Mutating a minibinder against an HTH gntR-type domain-containing protein

The target is an HTH gntR-type domain-containing protein from Pseudomonadota.

Target sequence: MVTTASLNAAAYDALKARIVRGDLRPGAPLSERALCDELAVSRTPLREALKRLANEGLVEISETRRARVARVSVDEVVNLLAVMAVLEGLSGEQACEKASEADLVELARLQNEMESAYARADHAAYFALNQQIHLSILRMADNGPLTEYFHNLNARLRHVRERLTPTPDRWRQAVDEHAEMLALLRRRDAKRLRTLMEAHLRSKTDAYVAAMLNEGLVSMSRAA

Starting binder sequence: SRRRREVERLLRSILRGLRRGTESLVGVYRKFARVVQHVDDEELIEEVVRLLLQHYAASQRGDRRRARRIERQLARAFRRVERAVR

A model of the two together, with the target as the first chain:
């Protein structure tokens, strides 16, 4: 028997997945009628799902009760990256404590593939492998709250991240930094890995802002 | 006016930072966002944003000659922004 709570959870999961995948862009209106039809749910579980997503910062609900995918300001991106940098650093620290030898072998394989993508100038493959490396480190940290908070924040940045185009110098530096991450993880050097991973993400802040402004993904006039 | 003097100070600070290489894009954005609150001309604002992004890209490539050309274009655009303060 399907309950209202079960329908709420299903609607929430489906909508969140579409936002995380980038199928629903920042600022896009969320039609209740269209979504009820697409998700095969009534308005009540859908509205509860939308309210939950709004509480998590993935949806905005206006005073007129209209919902849209949340927009991201420059100041919000800067703040999100600062928080995510700390979370990534913690994931590296805890991965040093918990990673198995098999984990390290698999990470080395991903690193080799990423370096090959870099050598071919294959940006799409590089970014996908970069994501897999960071998600693997997050998984090795084996920290439920860390994983949950990281994914929620990361979803808000997905559209901007997909637009990042590093300069050749920055791209080489990023490749070198990932090689050092693997080396520190193999040595279980928790403190240095935490510091490197935090700095790695913080160094990308201007690139995120440039991507936002270049793609028109940000409101200029509301940035206090 | 007081509003125009604040805009002038912010724009001068941006240009100085770009010329010296001492200003991050985040910093430039924050200063210019304060300017935008006093200017109604959306086309001019978009022009300035485009120039700021071009300067950032040139600086990231180390293309100092192009960056200096863009700085001159920004100086001209900034004077137009100052005149557009409401």
């Amino acid at each position: 028997m399907v309950t209202t709570a079960s329908l709420n959870a299903a609607a929430y999961d489906a909508l969140k997945a579409r936002i995380v995948r980038g199928d629903l862009r920042p600022g896009a209106p969320l039609s209740e009628r269209a979504l009820c039809d697409e998700l095969a749910v009534s308005r009540t579980p859908l509205r509860e799902a939308l309210k939950r997503l709004a509480n998590e910062g993935l949806v905005e609900i206006s005073e007129t009760r209209r919902a849209r995918v949340a927009r991201v300001s420059v100041d919000e991106v800067v703040n999100l990256l600062a928080v995510m940098a700390v979370l990534e650093g913690l994931s590296g620290e805890q991965a040093c404590e918990k990673a198995s030898e098999a984990d390290l072998v698999e990470l080395a394989r991903l690193q080799n593939e990423m370096e090959s993508a870099y050598a071919r100038a294959d940006h799409a493959a590089y970014f996908a492998l970069n994501q897999q490396i960071h998600l693997s480190i997050l998984r090795m940290a084996d920290n439920g709250p860390l994983t949950e908070y990281f994914h929620n924040l990361n979803a808000r940045l997905r559209h901007v991240r997909e637009r990042l185009t590093p300069t050749p110098d920055r791209w080489r530096q990023a490749v070198d930094e990932h090689a050092e991450m693997l080396a520190l993880l193999r040595r279980r050097d928790a403190k240095r890995l935490r510091t490197l991973m935090e700095a790695h993400l913080r160094s990308k802040t201007d690139a995120y802002v440039a991507a936002m402004l270049n793609e028109g993904l940000v409101s200029m006039s509301r940035a206090a | 006016s007081r509003r125009r003097r604040e805009v002038e100070r912010l724009l001068r600070s941006i240009l100085r930072g770009l010329r010296r290489g001492t200003e991050s894009l985040v910093g430039v954005y924050r200063k210019f966002a304060r300017v935008v609150q006093h200017v109604d001309d959306e086309e001019l604002i978009e022009e300035v944003v485009r120039l700021l992004l071009q300067h950032y890209a040139a600086s990231q490539r180390g293309d100092r000659r192009r960056a200096r050309r863009i700085e001159r274009q920004l100086a001209r655009a900034f004077r137009r922004v100052e005149r557009a303060v409401r």

All structures and binding outcomes described here are computed predictions, not measurements.

What happens when Leu53, in the binder's third helix, is mutated to Glu? Predicted affinity decreases sharply. Leu53 rests against the target's Ala210, Leu213 and Asn214, and with Glu in its place the binder cannot be reliably positioned on the target. The likely reason is that this patch is mostly nonpolar, so a carboxylate would give up its water without finding a positive partner. The starting design remains the current lead.

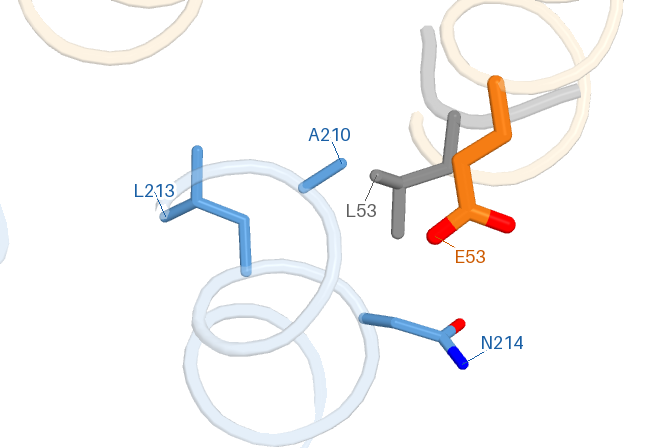
Leu53 to Glu beside the target's Ala210, Leu213 and Asn214, with the old side chain in gray, the new one in orange and target residues in blue. These views use one predicted model apiece and draw its polar contacts as dashes; the description keeps to bonds found in a majority of the models.

How does the binder respond to Ser24 to Tyr, in the loop before its second helix? The mutation is predicted to be deleterious. Ser24 only grazes the target's Asp206, and the much larger Tyr does no more than that. The contacts do not explain the loss, and Ser stays.

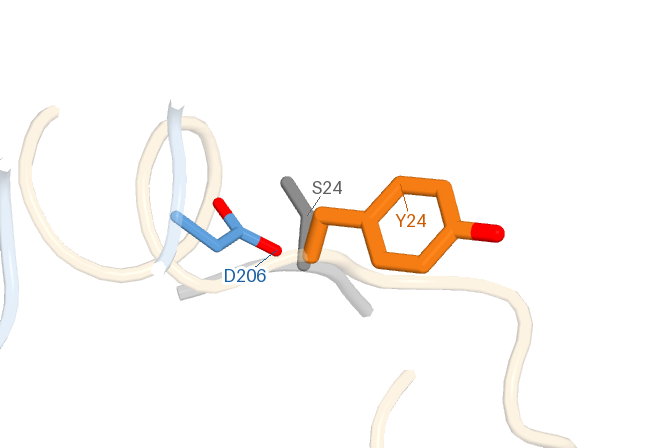
Ser24 to Tyr, shown with the target's Asp206.

What does Tyr56 to Leu do in the third helix? The calculation strongly disfavors it. Tyr56 lies against the target's Asp206 and Ala210, whereas the Leu variant yields no dependable model of the complex. Leu is hydrophobic, but it is shorter and has neither a flat ring nor a hydroxyl, so it probably cannot cover the same surface. Tyr is kept.

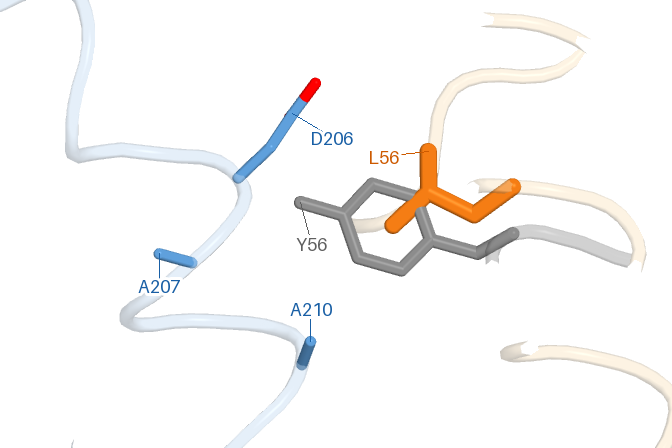
Tyr56 to Leu, with Asp206, Ala207 and Ala210 of the target.

What about Val26 to Asn, early in the second helix? This is predicted to be neutral. Val26 touches the target's Val78 and makes a backbone hydrogen bond to Asp206. Asn preserves both and also meets the target's Val209. A bond made through the backbone need not depend on the side chain, which may be why a polar residue of similar size is tolerated. With no gain, the current lead keeps Val.

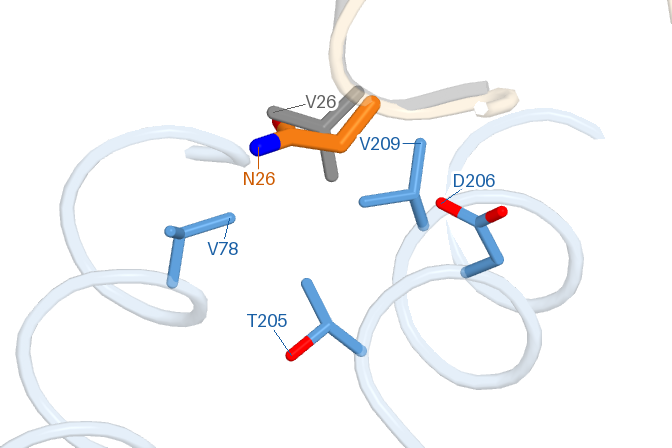
Val26 to Asn among the target's Val78, Thr205, Asp206 and Val209.

One turn along that helix, how does Tyr29 to Arg fare? Predicted affinity decreases. Tyr29 nestles among the target's Val74, Leu213 and Met220. Arg holds on to Val74, reaches Val209 and forms a salt bridge with the target's Asp75, but it leaves Leu213 and Met220. Meanwhile, the binder's Arg30 loses its own bridge to Asp75. The variant seems to give up hydrophobic contact merely to move a salt bridge from one residue to another, and it is set aside.

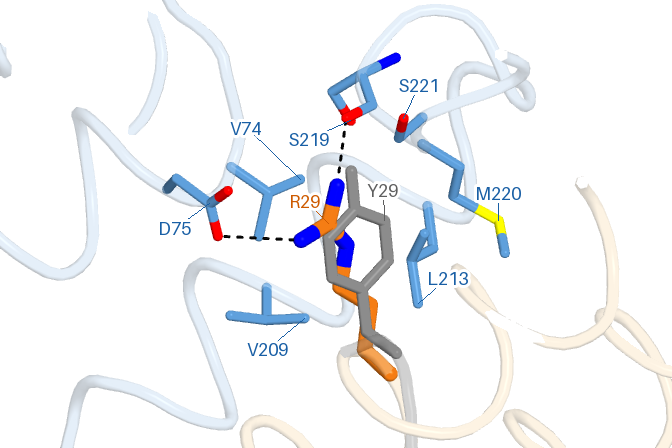
Tyr29 to Arg, with target residues including Val74, Asp75, Val209, Leu213 and Met220.

What is the effect of Tyr56 to Phe, which removes just a hydroxyl? It is expected to hurt, though less than Leu did. Where Tyr lay against the target's Asp206 and Ala210, Phe makes no lasting contact, and the binder shifts. Its Val26 picks up the target's Val74 and Val209, and its Tyr29 picks up Met212, but the backbone hydrogen bonds from Leu25 and Val26 to Asp206 disappear. The hydroxyl appears to help hold the whole binder in register, so Tyr56 stays.

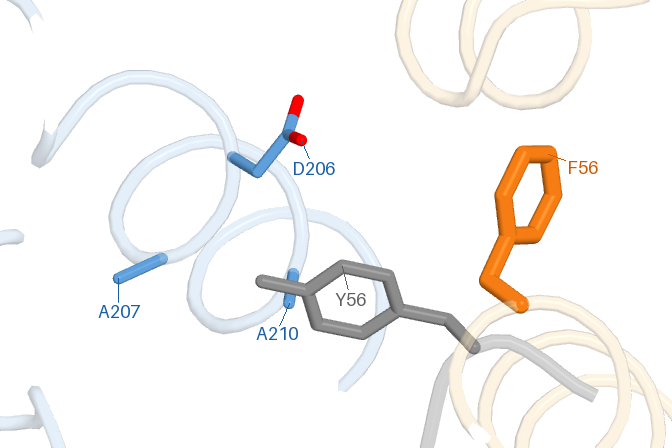
Tyr56 to Phe next to the target's Asp206, Ala207 and Ala210.

Does Gln37 to Phe, late in the second helix, change anything? Predicted affinity is essentially unchanged. Gln37 has no consistent contact with the target, while Phe reaches Ala223 near the target's C-terminus. Chain ends are often mobile, which could make such a contact worth little. The mutation is not carried forward.

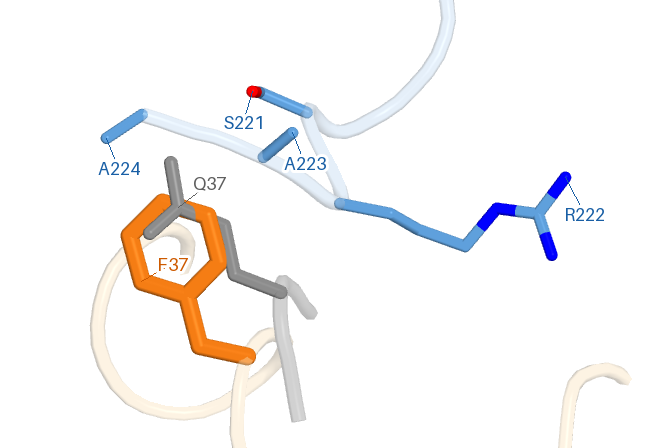
Gln37 to Phe near the target's Ser221, Arg222, Ala223 and Ala224.

What comes of Gln60 to Glu, in the third helix? This mutation is predicted to be beneficial. Gln60 leans on the target's Thr167, whereas Glu only brushes Thr167 and Arg170. Closer contact is therefore an unlikely explanation. More plausibly, a side chain of nearly the same shape now brings a negative charge near the positive Arg170, an attraction that works even at some distance. The Glu60 variant becomes the current lead.

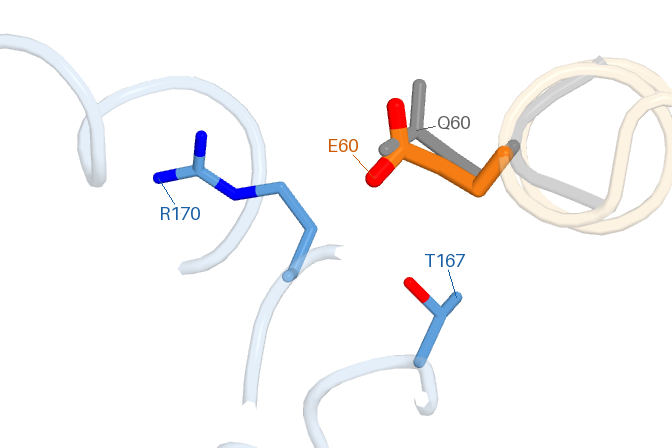
Gln60 to Glu, with the target's Thr167 and Arg170.

And Ala33 to Lys, in the second helix? Predicted affinity increases. Ala33 makes only glancing contact with the target's Met220, but the long, positive Lys reaches the target's Asp75 and forms a salt bridge. Elsewhere on the binder, Val26 gains contact with Thr205 and Val36 loses contact with Met220. The added charge near Asp75 is a plausible source of the gain, although these rearrangements may also count. Lys33 joins Glu60 in the current lead.

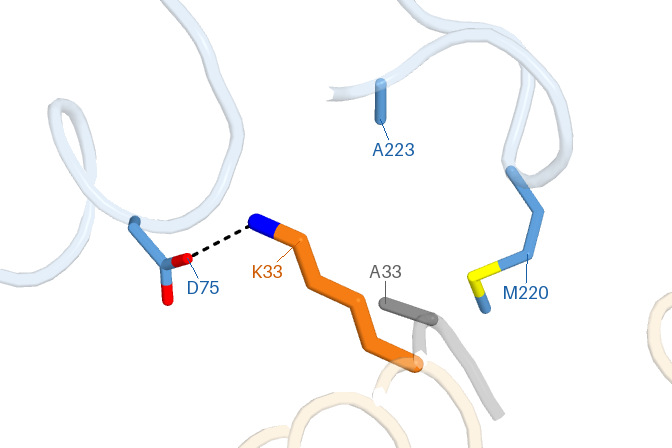
Ala33 to Lys, with Asp75, Met220 and Ala223 of the target.

How does Glu46 to Asp, early in the third helix, turn out? The calculation has no real preference. Neither side chain engages the target in a sustained way, and both carry the same charge. The binder's Glu60 loses some contact with the target's Arg170 in this model, without apparent cost. Glu46 is retained.

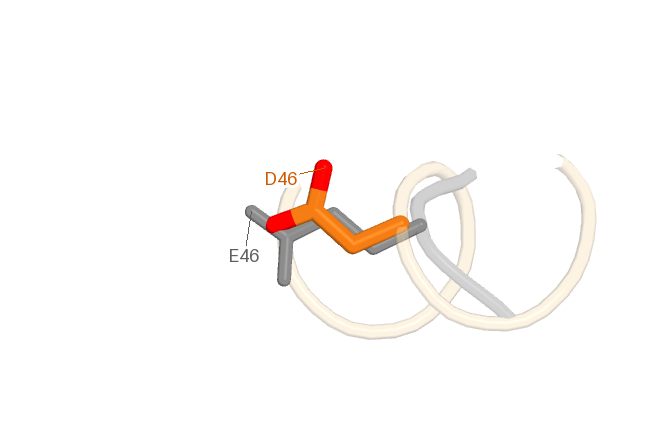
Glu46 to Asp, with no target residue close enough to be drawn.

What follows from Leu25 to Phe, at the start of the second helix? The calculation favors it. Leu25 sits against the target's Asp206, Val209 and Ala210 and makes a backbone hydrogen bond to Asp206. Phe keeps all of this and extends to Leu213. Its neighbors settle in too, with the binder's Val26 now pressing on Asp206 and Val209, and Tyr29 on Val209. The larger ring seems to fill this hydrophobic stretch of target helix more completely. Phe25 is carried forward with Lys33 and Glu60.

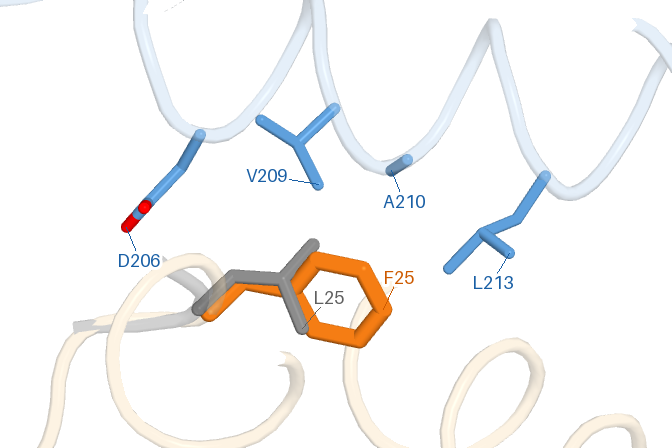
Leu25 to Phe against the target's Asp206, Val209, Ala210 and Leu213.

With those mutations in place, what does Tyr56 to Leu do now? It again causes a large drop in predicted affinity. In the current lead, Tyr56 lies on the target's Asp206 and Ala210 and also makes a hydrogen bond to the backbone of Ala207. Leu only skims Asp206 and Ala210 and cannot make that bond, and the binder's Val26 loses its side-chain contact with Asp206. Together with the Phe result, this suggests that both ring and hydroxyl matter. Tyr56 remains.

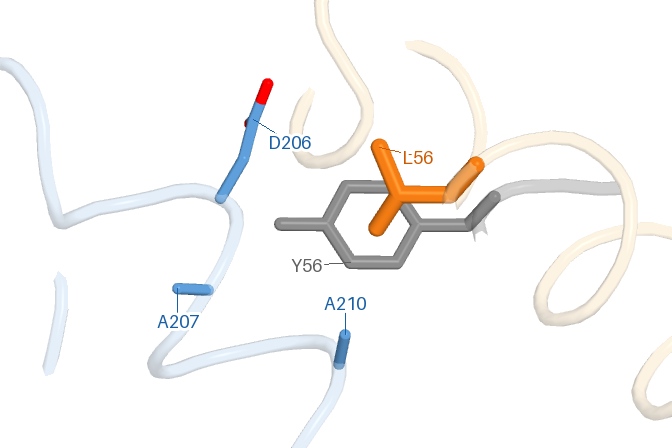
Tyr56 to Leu in the updated binder, beside the target's Asp206, Ala207 and Ala210.

Does the binder notice Arg61 to Lys, in its third helix? The swap is predicted to be neutral. Both residues are long and positive, and both make only faint contact with the target's Thr167. Little at the interface appears to depend on the difference, and the current lead keeps Arg.

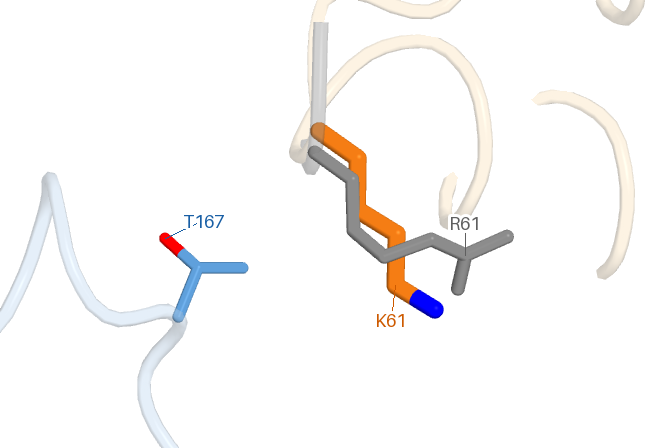
Arg61 to Lys, shown with the target's Thr167.

Next door, what is the result of Glu60 to Ile? This is expected to hurt. In the current lead, Glu60 is modeled in a salt bridge with the target's Arg170. Ile gives that up and rests against Thr167, as the original Gln did. Both uncharged residues trail Glu, which supports the idea that charge is what counts here. Glu60 stays.

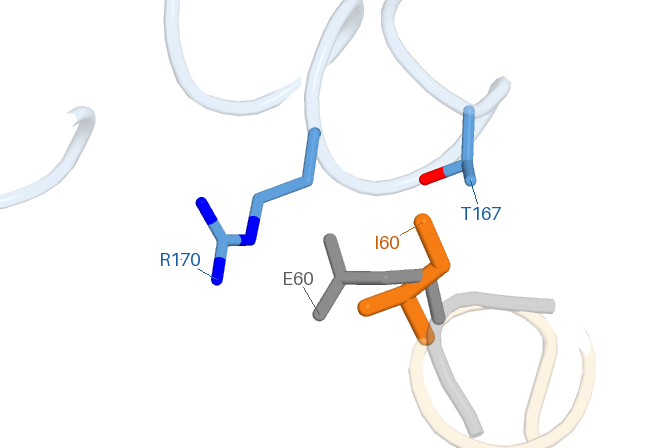
Glu60 to Ile, with Thr167 and Arg170 of the target.

Back in the second helix, how does Gln37 to Val compare? Predicted affinity hardly moves. Gln37 now just brushes the target's Arg222, and the shorter Val makes no persistent contact. So light a touch apparently costs little to lose. Gln is left in place.

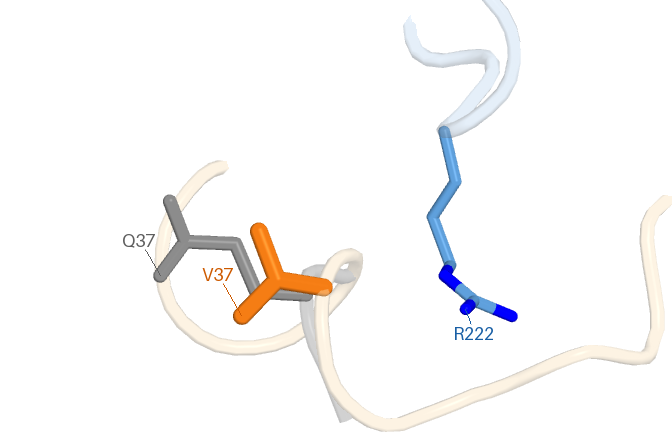
Gln37 to Val near the target's Arg222.

What happens with Tyr29 to Lys in the same helix? The mutation is predicted to be strongly deleterious. Tyr29 is by now surrounded by the target's Val74, Val209, Leu213 and Met220, and with Lys the calculation finds no convincing bound arrangement. As with Arg, a flexible, charged side chain seems a poor substitute for a broad ring among hydrophobic residues. The current lead keeps Tyr29.

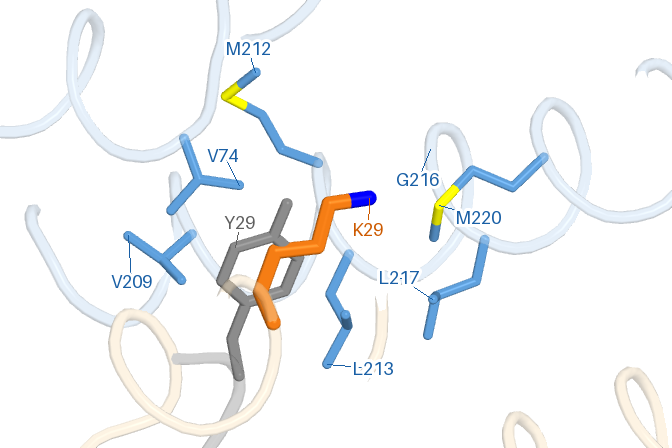
Tyr29 to Lys, with target residues including Val74, Val209, Leu213 and Met220.

What does the calculation make of Gln37 to Glu? It neither favors nor disfavors the mutation. The slight contact between Gln37 and the target's Arg222 is lost, and Glu forms no stable pairing with that arginine despite its opposite charge. Phe, Val and Glu all perform about like Gln, suggesting that this position lies outside the working interface. Gln37 stays.

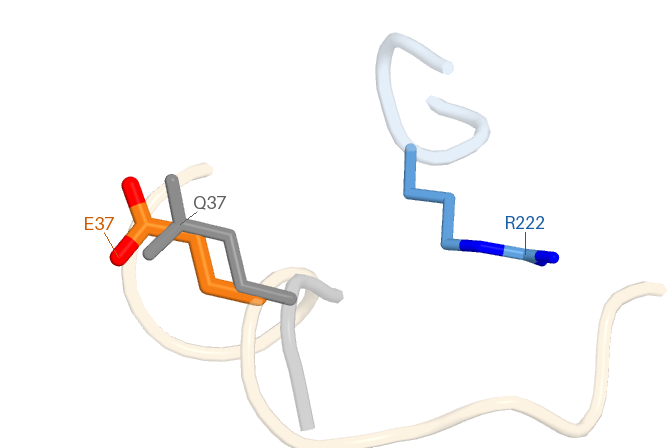
Gln37 to Glu, shown with the target's Arg222.

How does the binder take Phe25 to Val? Predicted affinity decreases. Val keeps the backbone hydrogen bond to the target's Asp206 and still touches Asp206, Val209 and Ala210, but it falls short of Leu213. The binder's Val26 loses side-chain contact with Thr205 and Asp206, and Tyr29 with Val209, while Glu60 gains contact with Thr167. This largely undoes what Phe brought, consistent with a site that rewards hydrophobic bulk. Phe25 is kept.

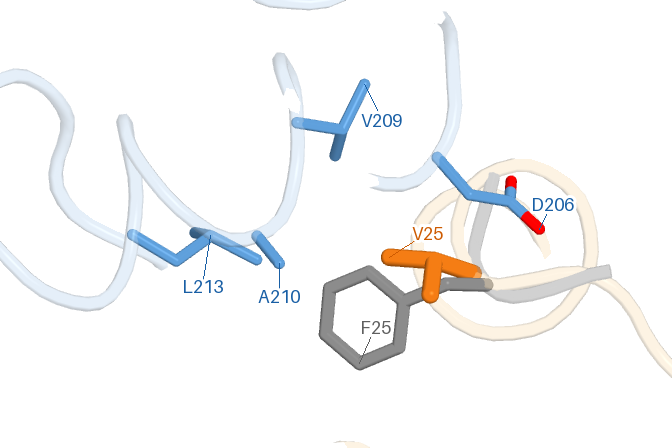
Phe25 to Val beside the target's Asp206, Val209, Ala210 and Leu213.

The best design overall carries Leu25 to Phe, Ala33 to Lys and Gln60 to Glu. Its predicted affinity is far higher than that of the starting design, and its interface is modeled with confidence.

Final binder sequence: SRRRREVERLLRSILRGLRRGTESFVGVYRKFKRVVQHVDDEELIEEVVRLLLQHYAASERGDRRRARRIERQLARAFRRVERAVR

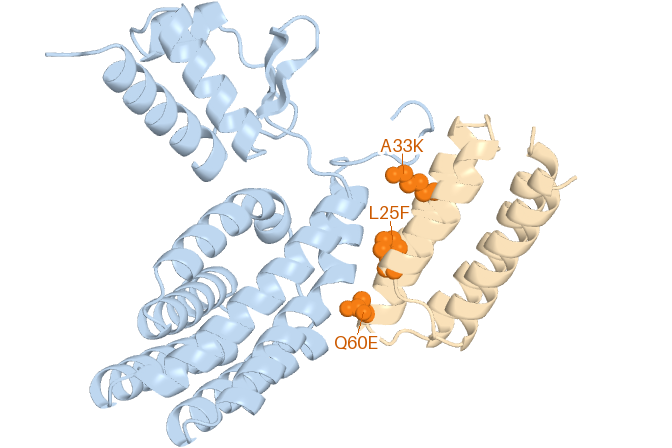
The final complex, with the target in pale blue, the binder in pale orange and the side chains that differ from the start as orange spheres.

For this target, the predictions favor a binder that covers the largely hydrophobic surface around Val209, Ala210 and Leu213, together with Val74 and Met220. Binder positions 25, 29, 53 and 56 carry that interface. Position 25 does best with a large ring such as Phe, position 29 with Tyr, and position 53 with the nonpolar Leu. Position 56 calls for Tyr, whose hydroxyl can reach the backbone of the target's Ala207. Backbone hydrogen bonds from binder residues 25 and 26 to Asp206 appear to fix the register, with either Val or Asn acceptable at 26. The binder's Phe32, Val36, Ile45 and Val49 gather around the target's Met220 in the final model, though none was tested by mutation.

Around that core, the predictions favor complementary charges: Glu60 facing the target's Arg170, and Arg30 and Lys33 near its Asp75. Of the latter pair, only Arg30 holds a salt bridge in the final model, so the role of Lys33 is less certain. The target's Arg222 pairs with the binder's Asp40 but also lies near the like-charged Arg86, and neither binder position was varied. The substitutions tried at 37, 46 and 61 make little difference. The calculations argue against Tyr at 24, a small side chain at 25, a positive charge at 29, a negative charge at 53, an uncharged residue at 60, and any loss of the ring or hydroxyl at 56.